A helical minibinder against Pedobacter sigma-70

A phenylalanine on one of the target's helices was the landmark of this site, a hydrophobic ring among arginines against which the binder's second helix rested. The target was RNA polymerase subunit sigma-70 from Pedobacter, possibly a single domain of it. Structures and effects on binding alike came from a computer model, and nothing was measured.

Target sequence: MRSLADYKDYSDAQLVDLLRADDHSAFDEILKRYSAILINFTYRRVADLPLAEDLVNDVWVDLWSKRSQYAYANGFEAFIFTAMRNRVLLHFRRGKITQRYIDHFKATYCEEHESSDLLIRSNDLSALIEKEIAALPIKMREVFELSRKTAMSRKEIAEYLKVPENTVKTNMHRALKTLKTKLGPVMVFVFMI

Starting binder, 63 residues: MTEVEIRFNEELDQIEDILDDLLDLAKNPREARQAQLFYAVQVRRALERQDERERRRRRRRRR

Co-folded model of the target and the binder:
């Protein structure tokens, strides 16, 4: 016996047309296709599974509520990820990174490093970081320093250095990999100072 | 899409690329959380810069 509506084989475009016609089964199929992917996308950014689930649910509530208003010029998949990204941005705009969250991060880092001969006091951390950045090969260093010390986009850095955008992306990746090797767990602090 | 909006999206794309690299390099959950702290901080800074750009653009258009 078939379920009431079986949309498993329908394209996203077909489901969206049905969604506009108030079809709850089409909405359920969209949720089935995208919920896990959106939860993972969101979790990678907020590091809190209940929060990620709430934010994804907000996207679903908005999709249903405004189902007749949305245009999907570049396809539904592009639309839903843009909506998800915008909801994450709204969370960071309205929400606050709580001081408890920041304090937990700092305490965890300090505790891990107190038992090491390589214990780094906060005053020395900047000097260590700057030393390792200065030791980067020139092409990596140029890209990394512009990215870290200015608000320039990848496109702007590429224009400034007169190289392709992909070269900027590749050299940024290489710089991060090199710094991870040299600095280990403190590498992420290069963006926080 | 305005020039200000295009620039903001380009900044976000770079922050997203760096997050992906940091998560790929992370060896354990603690390092992954550090990458996510990076993301939270950089996104808030980018949003602040965007708000400032929008305020300056609005002032230039008032005449």
């Amino acid at each position: 016996m078939r379920s009431l509506a079986d949309y498993k084989d329908y394209s996203d475009a077909q489901l969206v047309d049905l969604l506009r016609a108030d079809d709850h089964s089409a909405f359920d199929e969209i949720l089935k296709r995208y919920s896990a992917i959106l939860i993972n996308f969101t979790y990678r950014r907020v590091a809190d599974l209940p929060l990620a689930e709430d934010l994804v649910n907000d996207v679903w509530v908005d999709l249903w509520s405004k189902r007749s208003q949305y245009a999907y010029a570049n396809g539904f998949e592009a639309f839903i990820f843009t909506a998800m990204r915008n909801r994450v941005l709204l969370h960071f705009r309205r929400g606050k990174i709580t001081q408890r969250y920041i304090d937990h991060f700092k305490a965890t880092y300090c505790e891990e490093h107190e038992s090491s001969d390589l214990l780094i006091r906060s005053n020395d951390l900047s000097a260590l970081i700057e030393k390792e950045i200065a030791a980067l090969p020139i092409k990596m260093r140029e890209v990394f320093e512009l990215s870290r010390k200015t608000a320039m986009s990848r496109k702007e850095i590429a224009e400034y250095l007169k190289v392709p955008e992909n070269t900027v992306k590749t050299n940024m990746h290489r710089a991060l990999k090199t710094l991870k090797t040299k600095l280990g767990p403190v590498m992420v602090f290069v963006f926080m100072i | 899409m305005t020039e200000v909006e295009i620039r903001f999206n380009e900044e976000l794309d770079q922050i997203e690329d760096i997050l992906d690299d940091l998560l790929d390099l992370a060896k354990n959950p603690r390092e992954a959380r550090q990458a996510q702290l990076f993301y939270a901080v950089q996104v808030r800074r980018a949003l602040e810069r965007q708000d400032e750009r929008e305020r300056r653009r609005r002032r230039r258009r008032r005449r």

That phenylalanine was target F92, covered by binder Y39, A40, V43 and L47. The binder's first helix, meanwhile, set acidic side chains against target R44, R45, R85 and R154. Each design was compared with the parent sequence, meaning the best one up to that point, and its changes were dropped unless noted.

The first design carried Q34E in the second helix, where the glutamine lay against target F105 and V188. Predicted binding stayed about level. The glutamate kept the same neighbours, suggesting that the amide itself mattered little.

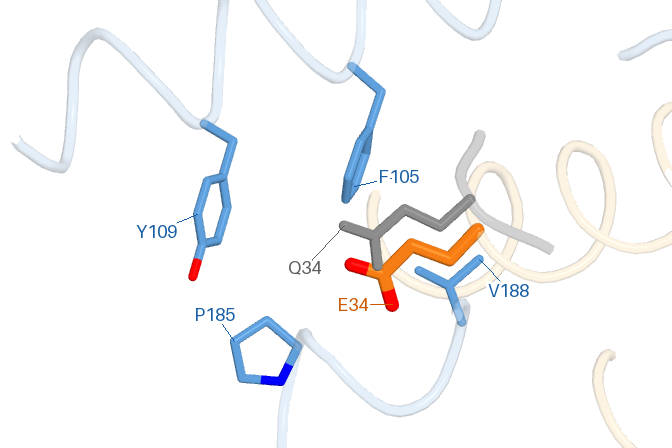
Q34E beside target F105, Y109, P185 and V188, with the old side chain gray, the new one orange and target residues blue. Only one of the repeated predictions is pictured each time, with dashes for its possible hydrogen bonds; the text counts only contacts that most of the models share.

V41I and D51Y came together. Binder V41 had no consistent partner, while D51 formed a salt bridge with target R93. The modelled interaction hardly moved. The isoleucine reached target I102 and M192 and the tyrosine found no lasting contact, so added packing may have offset the lost bridge, or neither mattered much.

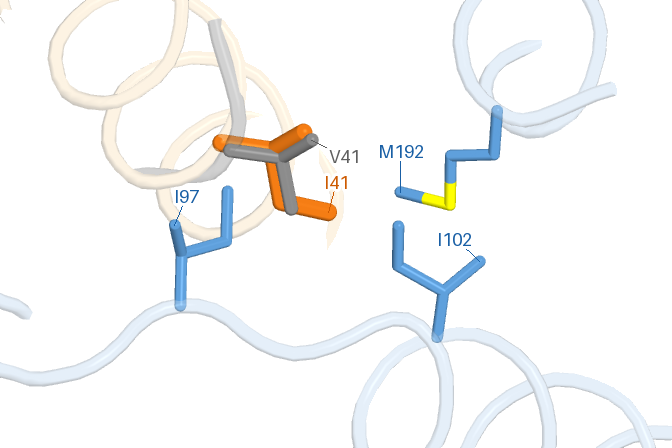
V41I with target I97, I102 and M192.

E31K reversed a charge early in the second helix, where the glutamate paired with target K180. The result was a large predicted loss. The binder could no longer be placed reliably, leaving no new contacts to interpret. Most likely, setting lysine against lysine turned an important attraction into repulsion.

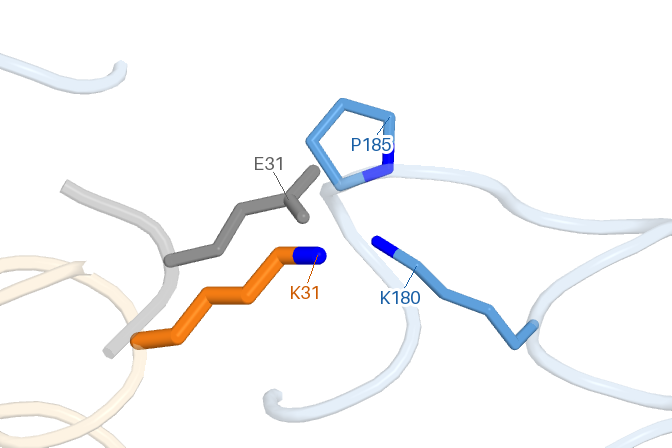
E31K laid onto the parent's pose, near target K180 and P185.

L37F enlarged a leucine nestled among target Y101, F105 and M192. This was expected neither to help nor to hurt. The ring touched the same residues, apparently adding little to what leucine supplied.

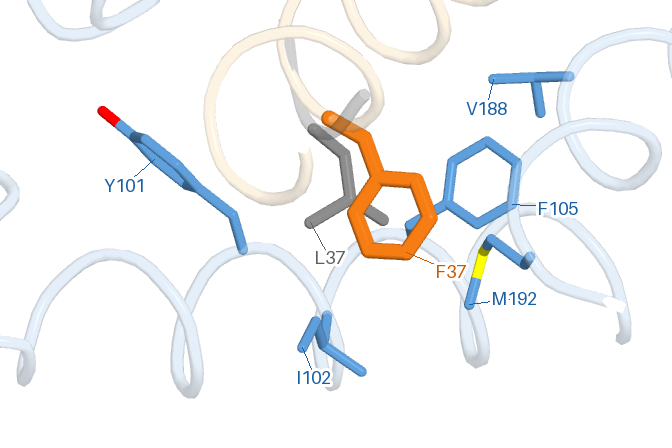
L37F among target Y101, I102, F105, V188 and M192.

In the first helix, E16W and I18W replaced a glutamate bridged to target R45 and an isoleucine resting on target M172 and F191. This design was predicted to bind more weakly. W16 lay against target R45, R85, V88 and L89, and W18 against target S147, M172, L176 and F191. New salt bridges appeared elsewhere, but the one at position 16 went, as did the hydrogen bond from binder Q14 to target S147. The bulky rings may have disturbed the helix's seating, though neither can be blamed alone.

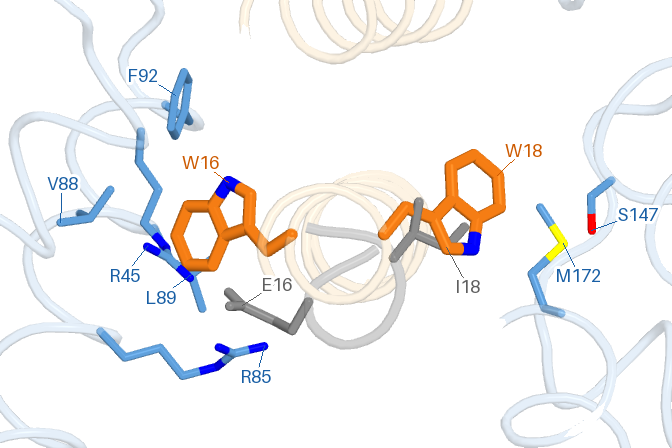
E16W and I18W with target R45, R85, L89, S147 and M172.

I18V and L37R shortened the isoleucine on target M172 and F191 and put a charge where leucine met target Y101, F105 and M192. The prediction was essentially unchanged. Of those target partners, valine kept only F191 and arginine only F105. Binder V41 picked up target Y101, perhaps compensating in part.

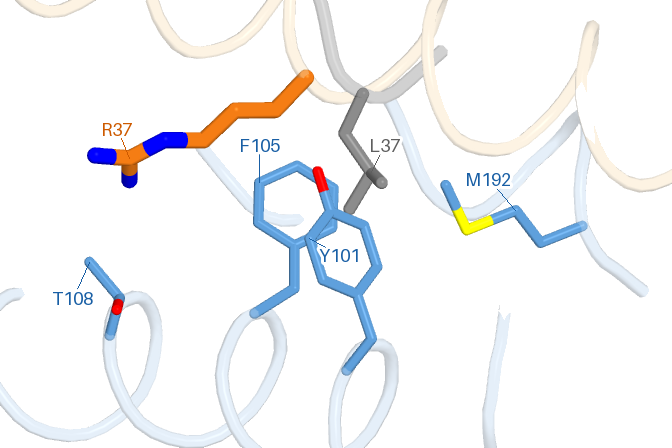
L37R near target Y101, F105, T108 and M192.

L47K altered a leucine lying across target F92 and R93. There was no clear predicted gain or loss. The lysine stayed against R93 despite their like charges, while binder V43 left F92 and binder D51 lost its salt bridge. The contacts do not explain why this was tolerated.

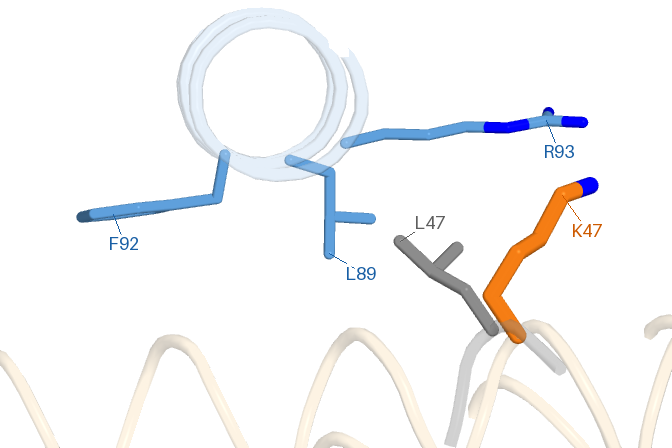
L47K beside target L89, F92 and R93.

D17N neutralized a first-helix aspartate paired with target R154. Modelled binding held steady. The asparagine only grazed R154, so that salt bridge seemed dispensable on its own.

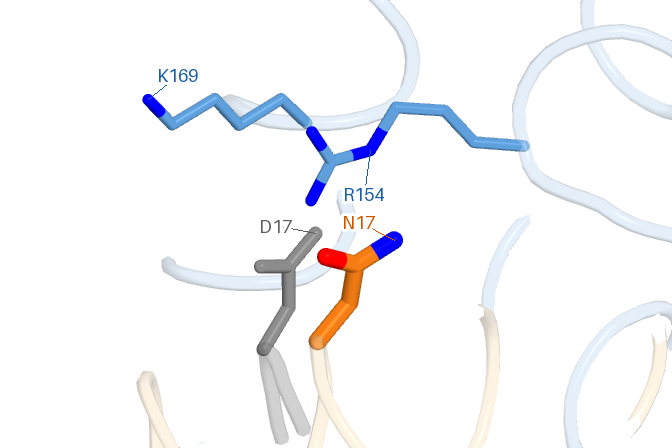
D17N with target R154 and K169.

R44Q changed the binder's own R44, in the second helix, which hydrogen-bonded to the backbone of target F92 and G95. The modelled interaction got stronger, and this design became the parent sequence. The glutamine settled against target T98, and binder Q50 gained a hydrogen bond to target R93. Removing a positive charge near target R93 and K96 plausibly eased repulsion.

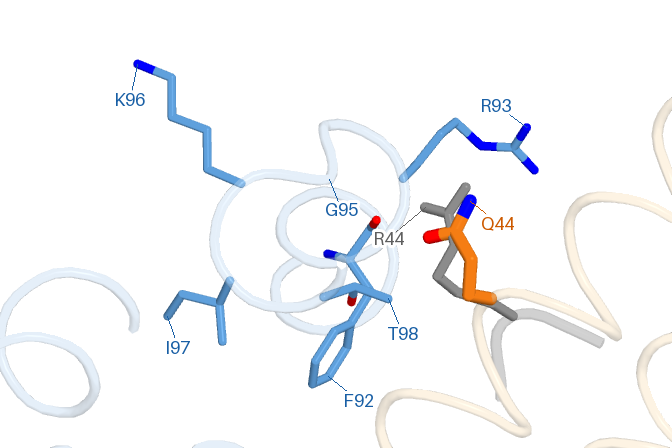
Binder R44Q alongside target F92, R93, G95, K96, I97 and T98.

R30A removed an arginine that had bridged to target E112 at the start but had no stable partner in the current parent sequence. It made little difference to predicted binding. Alanine also stayed clear of the target, and although binder L25 slipped off target K180, there was probably little to lose.

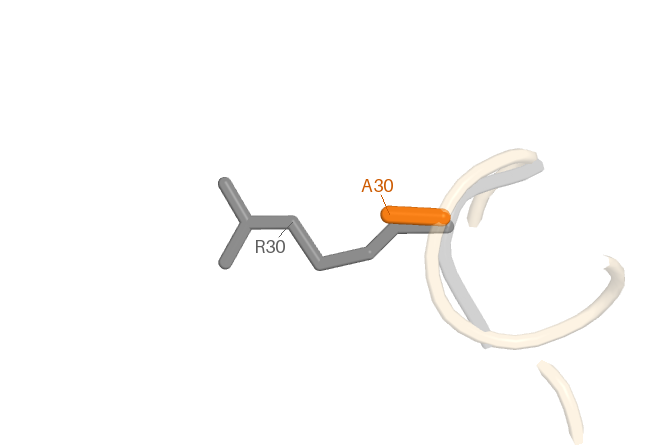
R30A, with no target residue close enough to draw.

L23S replaced a first-helix leucine leaning on target R44. The design was predicted to bind about as well as its parent. Serine scarcely reached that arginine, and binder Q36 lost its hydrogen bond to the arginine's backbone, while binder V43 gained target L89. The leucine's contribution was presumably modest.

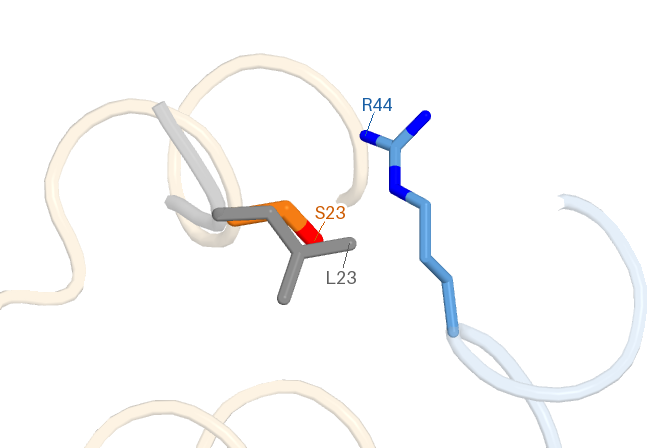
L23S next to target R44.

Q14W exchanged a first-helix glutamine that hydrogen-bonded to target S147. This brought a predicted gain, and it joined R44Q in the parent sequence. Tryptophan kept a hydrogen bond to S147 and also fitted against target S153, R154, I157, V168, K169 and M172. An indole offers both a hydrogen-bond donor and a broad nonpolar face, so it probably filled a pocket that glutamine had left largely empty.

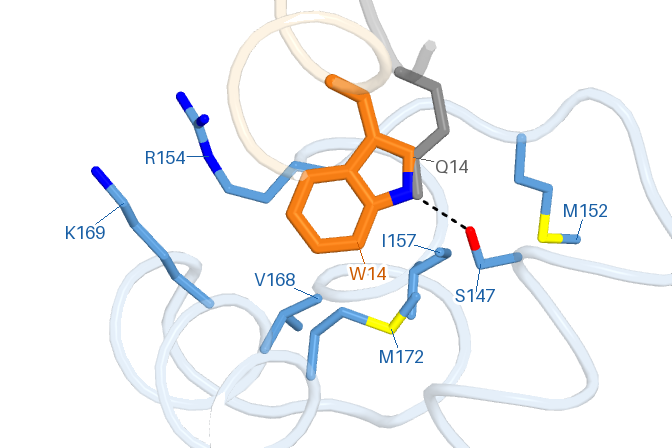
Q14W among target S147, M152, R154, I157, V168, K169 and M172.

L37F was then tried in this background, with the leucine still against target Y101, F105 and M192. Once again the prediction was flat. The ring now reached target I102 as well, but extra bulk here seemed to buy nothing.

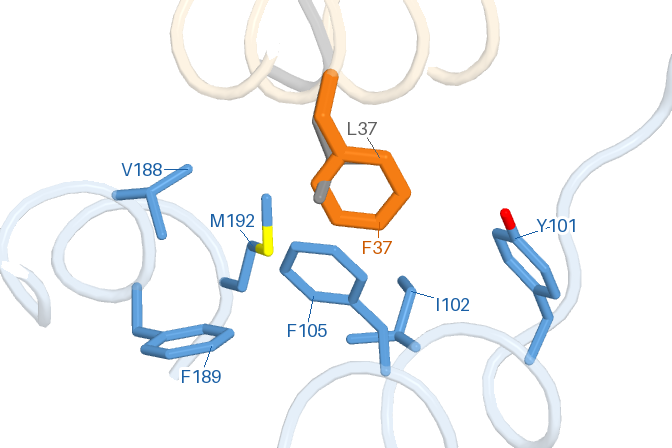
L37F with target Y101, I102, F105, V188, F189 and M192.

D20S took away the first-helix aspartate that paired with target R44. Expected binding remained much the same. Serine made no lasting contact, and the bridge may have been worth little, as is common where water competes for the charges.

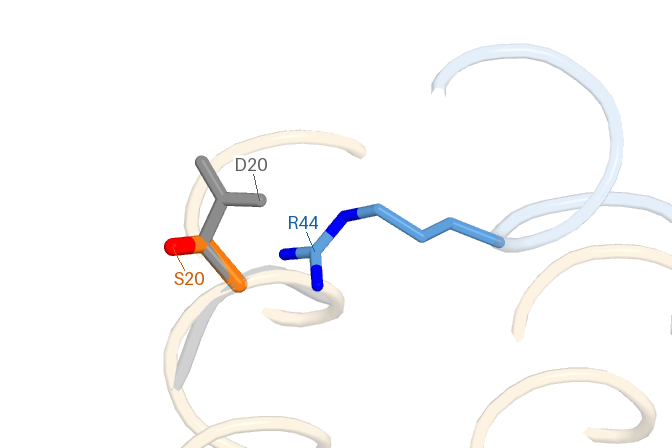
D20S near target R44.

D13S and Q34L changed both helices at once. Binder D13 had bridged to target R85, and Q34 now touched target F105, Y109 and V188. The design was predicted to bind more tightly, and both changes entered the parent sequence. Serine merely brushed target R154, whereas leucine sat among target F105, Y109, P185 and F189. Binder L22 also traded target M187 for L176 and V188. Leucine's fit to that nonpolar patch is an appealing explanation, consistent with glutamate having brought no benefit there, but neither change was tested alone.

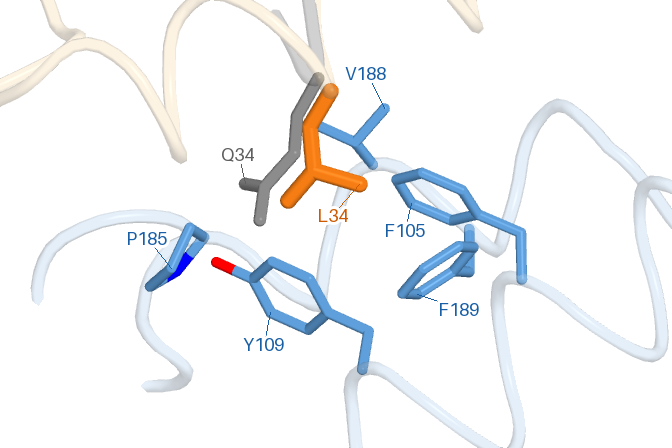
Q34L amid target F105, Y109, P185, V188 and F189.

L19Q and L47Q made two leucines polar, the first only skimming target R44 and R45, the second lying on target F92 and R93. Modelled binding came out about even. Q19 hydrogen-bonded to target R45 and the backbone of target R44, and Q47 to the backbone of target L89. Binder E16 lost its salt bridge and Q36 its backbone hydrogen bond, so one set of polar contacts may simply have replaced another.

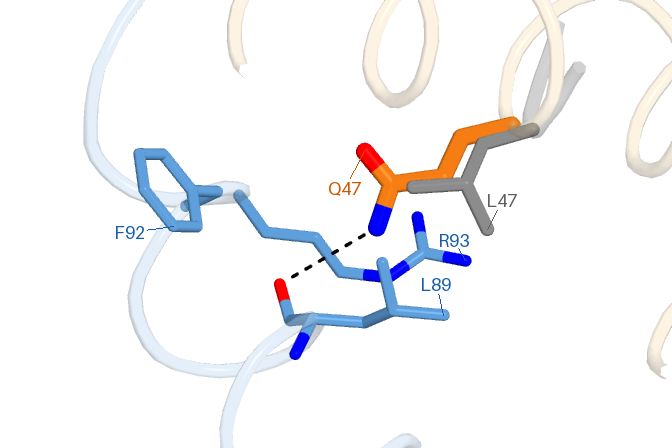
L47Q beside target L89, F92 and R93.

The best design overall carried D13S, Q14W, Q34L and R44Q. It showed a large predicted gain over the start, and its interface was modelled with confidence.

Final sequence: MTEVEIRFNEELSWIEDILDDLLDLAKNPREARLAQLFYAVQVQRALERQDERERRRRRRRRR

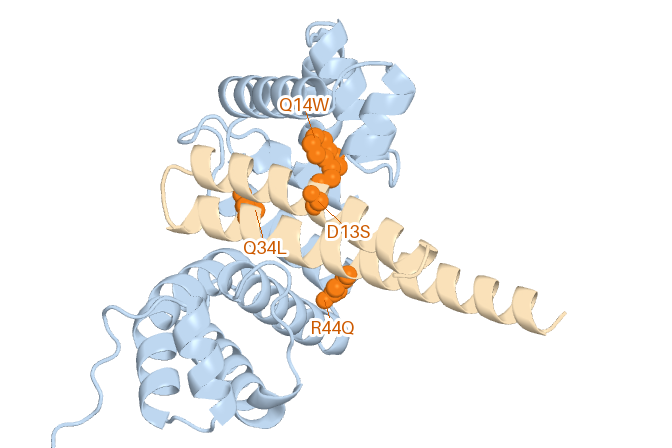
The whole final complex, with the target pale blue, the binder pale orange and the side chains that differ from the start as orange spheres.

Taken together, the predictions favored a binder that filled the target's nonpolar patches while respecting its positive charges. On the binder, that meant tryptophan at 14 for the pocket by target S147, an acid at 31 facing target K180, and neutral glutamine rather than arginine at 44. Leucine at 34, against target F105 and Y109, was favored in company with serine at 13. Binder F38 on target F191, and Y39, A40 and V43 around target F92, supplied further packing, though they were never varied.

Binder positions 17, 20, 23, 37 and 47 tolerated the replacements tried, with no predicted benefit. What the predictions argued against was tryptophan at 16 and 18 together and, above all, lysine in place of the glutamate at 31.